Student: The target is a glyoxalase/fosfomycin resistance/dioxygenase domain-containing protein from Flavobacterium: MKISFGLYCSNLQSSFDFYQKVFNLENEDLSKSKGFLVPIGSDFELKISSSKKPQDDGTIEINEADIKEAYDRFLKNQLPETSESDPEKMECGTFSGPWEYPGGLALFLKDPDNHSLFFIEW

The starting minibinder is: DERYSFQDVYVTSDEPPDLDEVAEAVARGLRLIRGDDYRITRSGNVATLESEDSIAEVFIDDDGDALANLEVRREQ

All structures and binding outcomes here are predictions, with no measurements behind them.

The first candidate is V11Y, on the binder's first strand, where valine touches target M1 and I3. Does binding go up, down or stay flat?

Tutor: Down, by prediction, so the start remains the working design. No reliable pose emerges; tyrosine may be too bulky here.

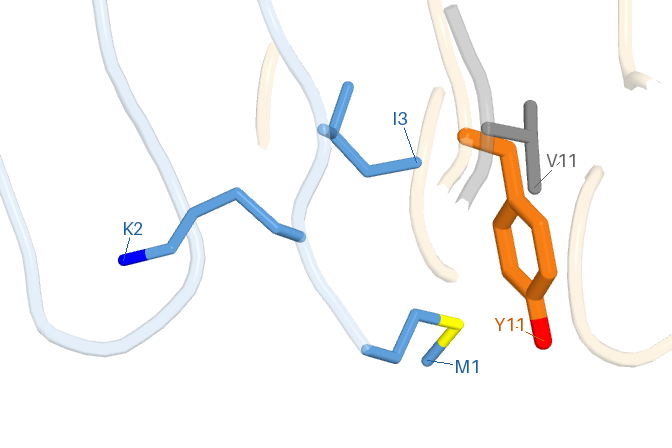
V11Y beside target M1, K2 and I3, with the old side chain gray, the new one orange and target residues blue. Dashes in these pictures mark polar contacts in a single prediction; some don't hold up in repeat predictions, and the text doesn't count them.

Student: I33, on the binder's first helix, rests against target F5 and shares a backbone hydrogen bond with target E61. What would I33D do to binding?

Tutor: The prediction is that it weakens. The pose is uncertain, but a charge probably suits this greasy patch poorly.

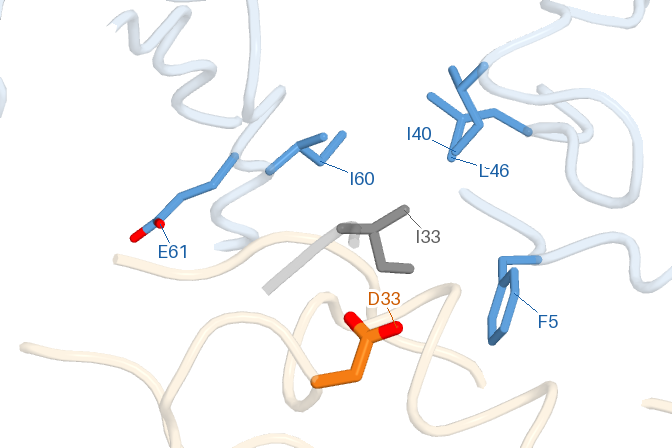
I33D overlaid on the earlier pose, with target F5, I40, L46, I60 and E61.

Student: On the binder's strand, Q7 has no steady contact, while Y10 pairs backbones with target S4 and touches target K47. Its helix residue A25 meets target I3. Could Q7Y, Y10F and A25Q tighten the hold?

Tutor: Yes, a tighter hold is predicted, and this becomes the working design. Y7 lies against target L7 and G58 and hydrogen-bonds to target T59's backbone. F10 adds packing against target S4, and Q25 reaches target M1, I3 and F44. Broader coverage probably helps, though no swap can be credited alone.

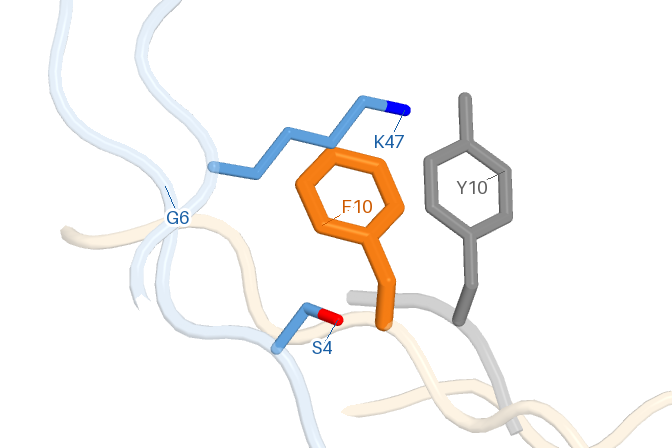
Y10F with target S4, G6 and K47.

Student: Besides F10's contacts, the binder's helix puts V22 against target M1, and L32 against target I40 and F44, with backbone bonds to target N63. Would F10H, V22Y and L32H hurt the grip?

Tutor: Yes, modelled binding is far weaker, so they are dropped. No dependable pose shows why, but two polar histidines may replace hydrophobic packing poorly.

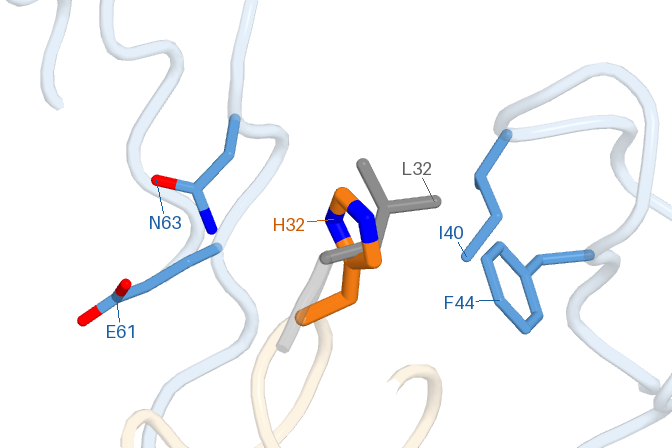
L32H with target I40, F44, E61 and N63.

Student: The binder's strand residue V9 touches target F5, and its helix residue V26 touches target I3. What is the net effect of V9I and V26L?

Tutor: A predicted net gain, and both are kept. I9 stays on target F5, and L26 spans target I3 and F5, although binder V11 loses target I3. Slightly larger hydrophobic side chains may fill the space better.

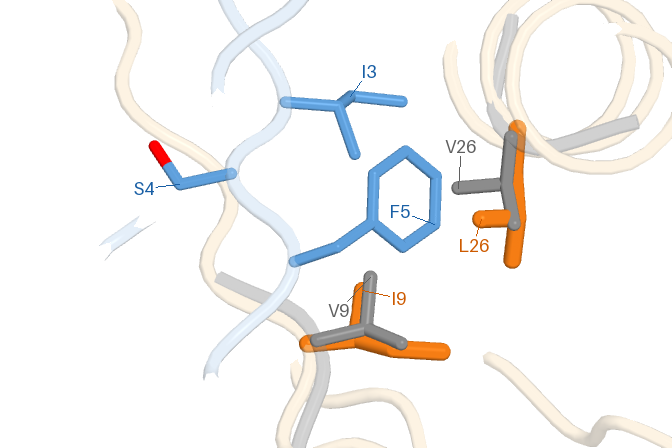
V9I and V26L with target I3, S4 and F5.

Student: Binder F10 covers target S4 and K47, and binder L32 covers target I40 and F44. Are F10R and L32F expected to increase affinity?

Tutor: No, a decrease is expected, so neither stays. R10 retains only its backbone bond. F32 adds target I62, but binder Q25 and R28 lose target F44. Arginine may repel target K47, or the larger ring may displace the helix.

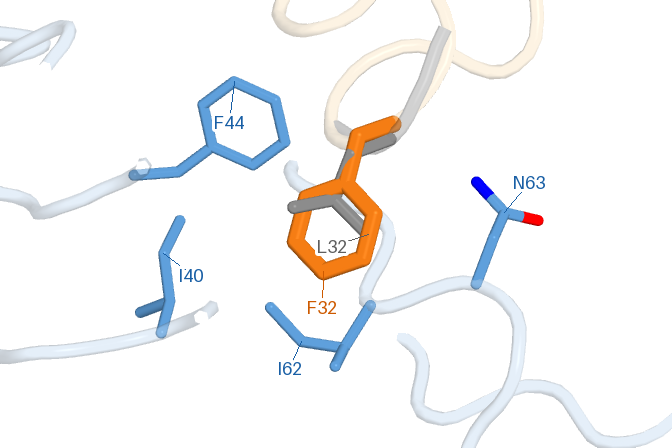
L32F with target I40, F44, I62 and N63.

Student: Binder S5, on the first strand, and N69, on the fifth, lack steady target contacts. With S5T and N69V, is binding up, down or flat?

Tutor: Up in the predictions, and both join the working design. T5 only grazes target D57 and V69 has no lasting contact, so the interface hardly explains the gain.

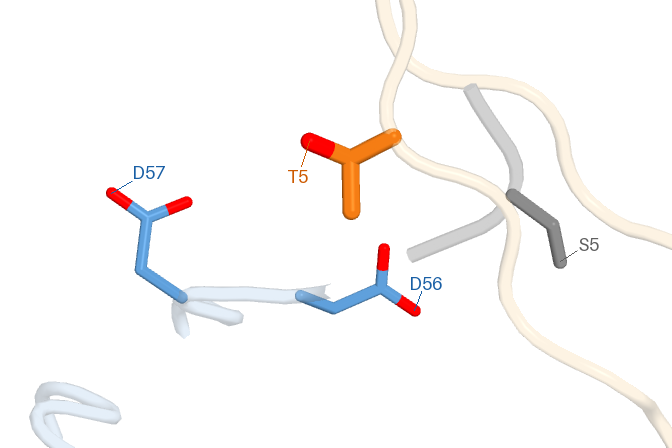
S5T near target D56 and D57, with the old binder overlaid on the new pose.

Student: What would you expect from D63E, in a binder loop with no steady target contact?

Tutor: Probably nothing: computed binding is about the same, and D63 stays. Glutamate keeps the charge and likewise finds no partner on the target.

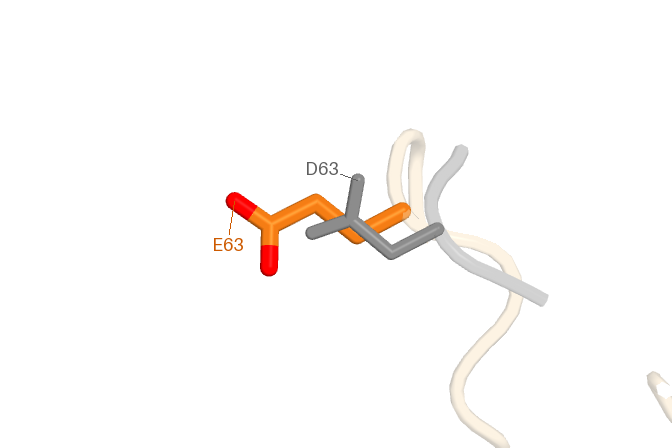
D63E, with no target residue near enough to draw.

Student: Binder I33 now lies against target F5 and I60, pairing backbones with target E61. Could I33K give a tighter hold?

Tutor: No, a far looser one is predicted, so I33 stays. K33 has no steady contact, and binder L30 and L32 lose their hydrophobic partners, despite new contacts elsewhere. With either charge faring badly, this site seems to need a nonpolar side chain.

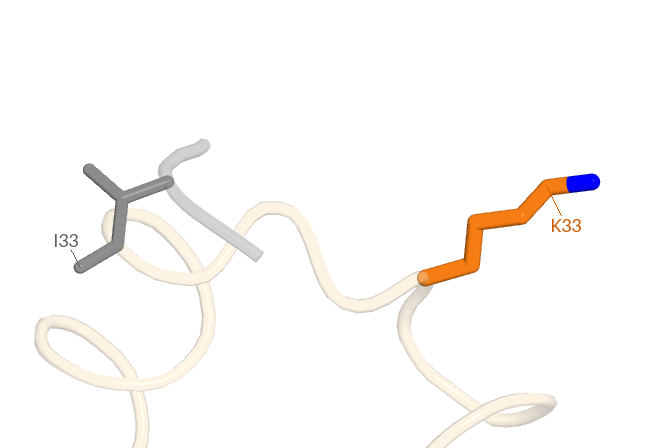
I33K, with the old binder overlaid on the new pose and no target residue near enough to draw.

Student: Would Y7D with L32F hurt the grip? Y7 contacts target L7, G58 and T59, while L32 contacts target I40, F44 and N63.

Tutor: Yes, predicted binding weakens sharply, and both are discarded. D7 trades those partners for target Y8, while F32 adds target G41 and I62. Losing the tyrosine's packing is a plausible cause, but L32F also appears in an earlier loss.

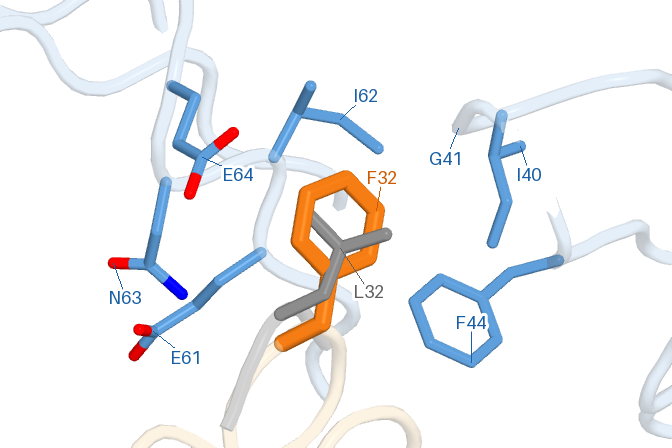
L32F with target I40, G41, F44 and E61 through E64.

Student: On the binder's first strand, F6 has no steady contact, and D8 hydrogen-bonds to target G6 and Y8. What is the net effect of F6L and D8K?

Tutor: A large computed loss, so the working design stands. K8 keeps those bonds and L6 touches target G58, but binder Y7 loses that glycine, and binder R74 loses its salt bridge to target D57. The charge reversal may unsettle this region.

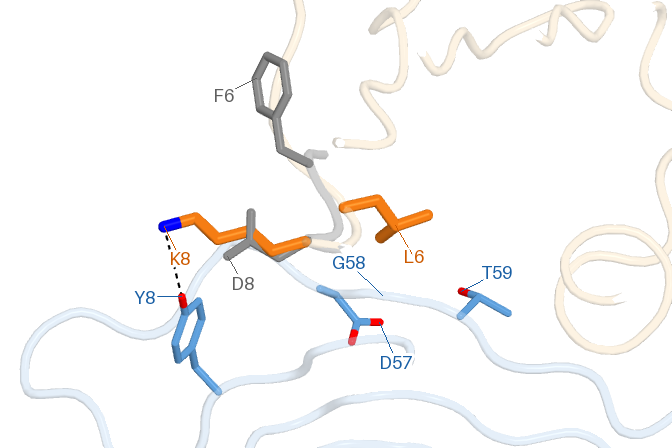
D8K and F6L with target Y8, D57, G58 and T59.

Student: On the binder's helix, V22 touches target M1 and R28 touches target F44. Should V22I and R28F increase affinity?

Tutor: No, a decrease is expected, and neither is kept. Both retain their partners, but binder L32 loses target I40, perhaps because the new shapes nudge the helix.

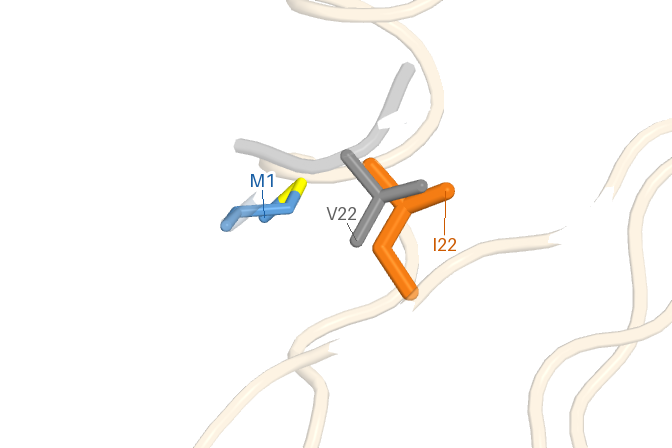
V22I beside target M1.

Student: Binder I9 and L30 both meet target F5, and binder R74, in a loop, forms a salt bridge with target D57. Up, down or flat for I9T, L30F and R74K?

Tutor: Predicted binding goes down, so all are dropped. Those contacts survive, but binder L26 loses target F5 and binder Y7 loses target L7. Polar threonine or bulky phenylalanine may disturb the hydrophobic cluster.

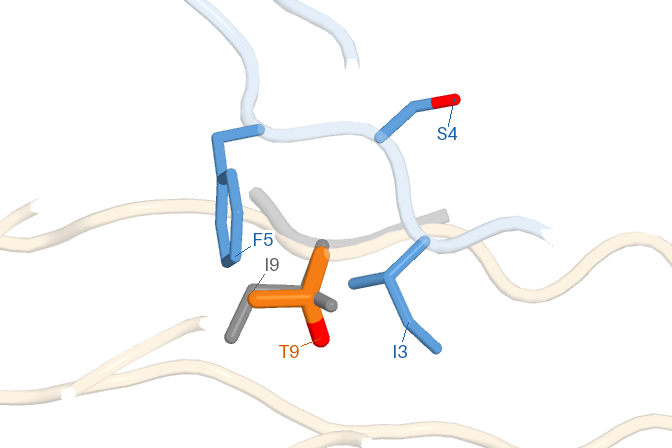
I9T with target I3, S4 and F5.

Student: Binder F10 rests on target S4 and K47, while G35, in a binder loop, brushes target E61 and N63. What would F10D and G35R do?

Tutor: They are expected to weaken binding greatly, and neither stays. Yet D10 forms a salt bridge with target K47, and R35 forms one with target E61 while touching target N63 and W122. These gains may not repay the loss of the ring's packing or glycine's flexibility.

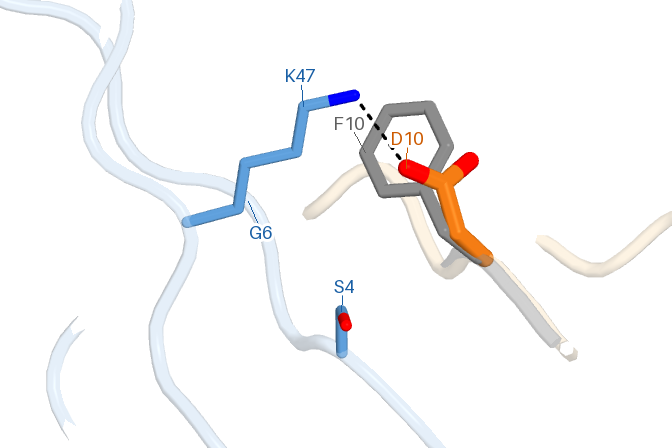
F10D with target S4, G6 and K47.

Student: Could F10Y, Q25R and R34M tighten the hold? F10 has those same partners, Q25 contacts target M1, I3, D43 and F44, and the binder's helix residue R34 skims target T59, E61 and N63.

Tutor: No, the modelled hold is looser, so none is kept. Y10 preserves the ring's contacts and M34 remains peripheral. R25 forms a salt bridge with target D43, but it and binder L32 both lose target F44, which may be the greater cost.

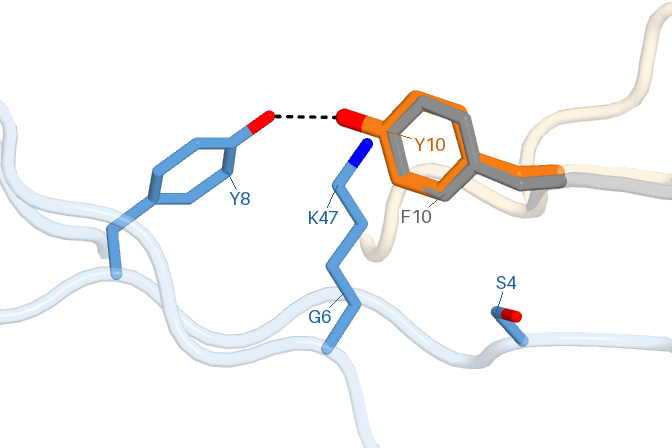
F10Y with target S4, G6, Y8 and K47.

Student: E71, on the binder's fifth strand, has no steady target contact. Would E71L hurt the grip?

Tutor: No, it is predicted to improve it, and L71 enters the working design. It has no steady contact either, so the interface offers no explanation; leucine might support the binder's own fold.

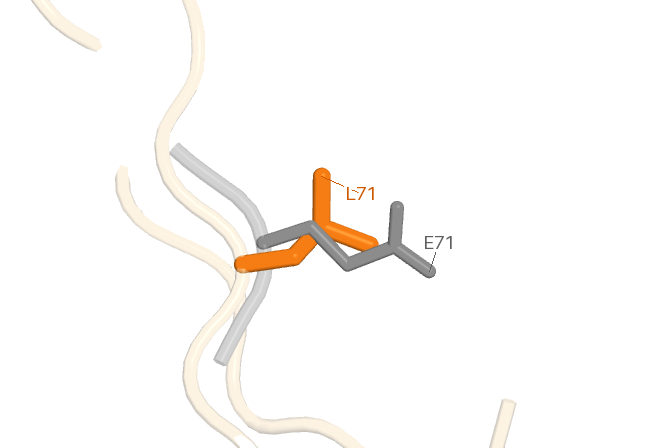
E71L, with no target residue near enough to draw.

Student: Binder L67, on that same strand, also lacks a steady contact. What is the net effect of L67N?

Tutor: Essentially none is predicted, so L67 stays. N67 does not engage the target either, which may explain the tolerance, though binder L32 gains packing against target N63.

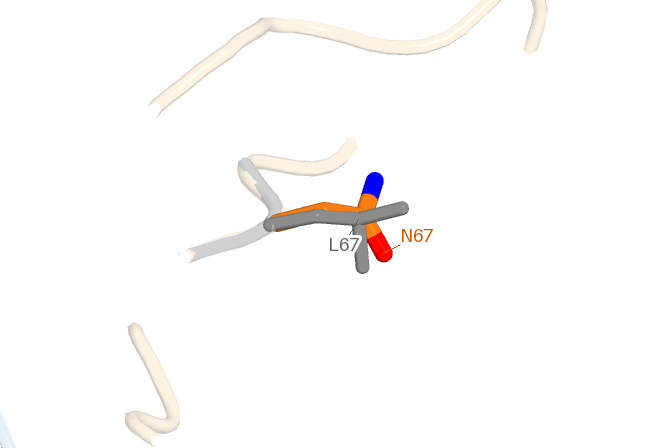
L67N, with no target residue near enough to draw.

Student: Which design is best overall?

Tutor: The one carrying S5T, Q7Y, V9I, Y10F, A25Q, V26L, N69V and E71L. Its interface is confidently modelled, and its predicted binding is far better than the start's: DERYTFYDIFVTSDEPPDLDEVAEQLARGLRLIRGDDYRITRSGNVATLESEDSIAEVFIDDDGDALAVLLVRREQ

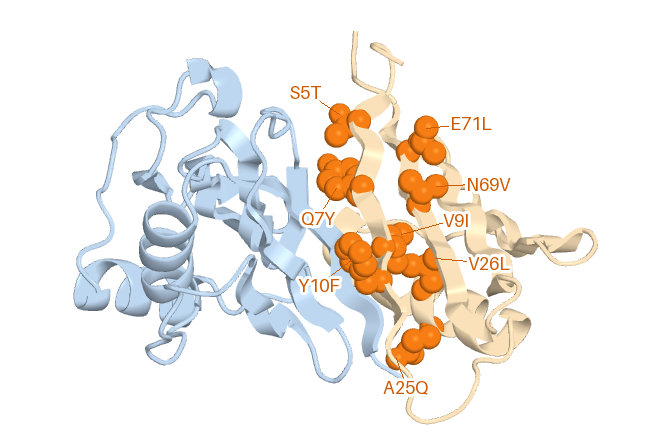
The final complex, with the target pale blue, the binder pale orange and side chains that differ from the start as orange spheres.

Student: What does this target want from a binder?

Tutor: The predictions favor a strand whose positions 8, 10 and 12 pair backbones with target G6, S4 and K2, with aromatic rings at binder 7 and 10. They favor aliphatic side chains at binder 9, 26, 30 and 33 around target F5, and leucine at binder 32 against target I40 and F44. Polar links complete the interface: binder D8 to target Y8, binder Q25 to target D43, and binder T5 and R74 to target D57. Away from the interface, leucine is favored at binder 71.

They disfavor a charge at binder 33 and a bulky tyrosine at 11. Less certainly, because the swaps come in groups, they disfavor charges at binder 7 and 10, lysine at 8 and rings at 32. Candidates that gain salt bridges while losing packing fare worse here, so preserving the close hydrophobic fit appears to come first.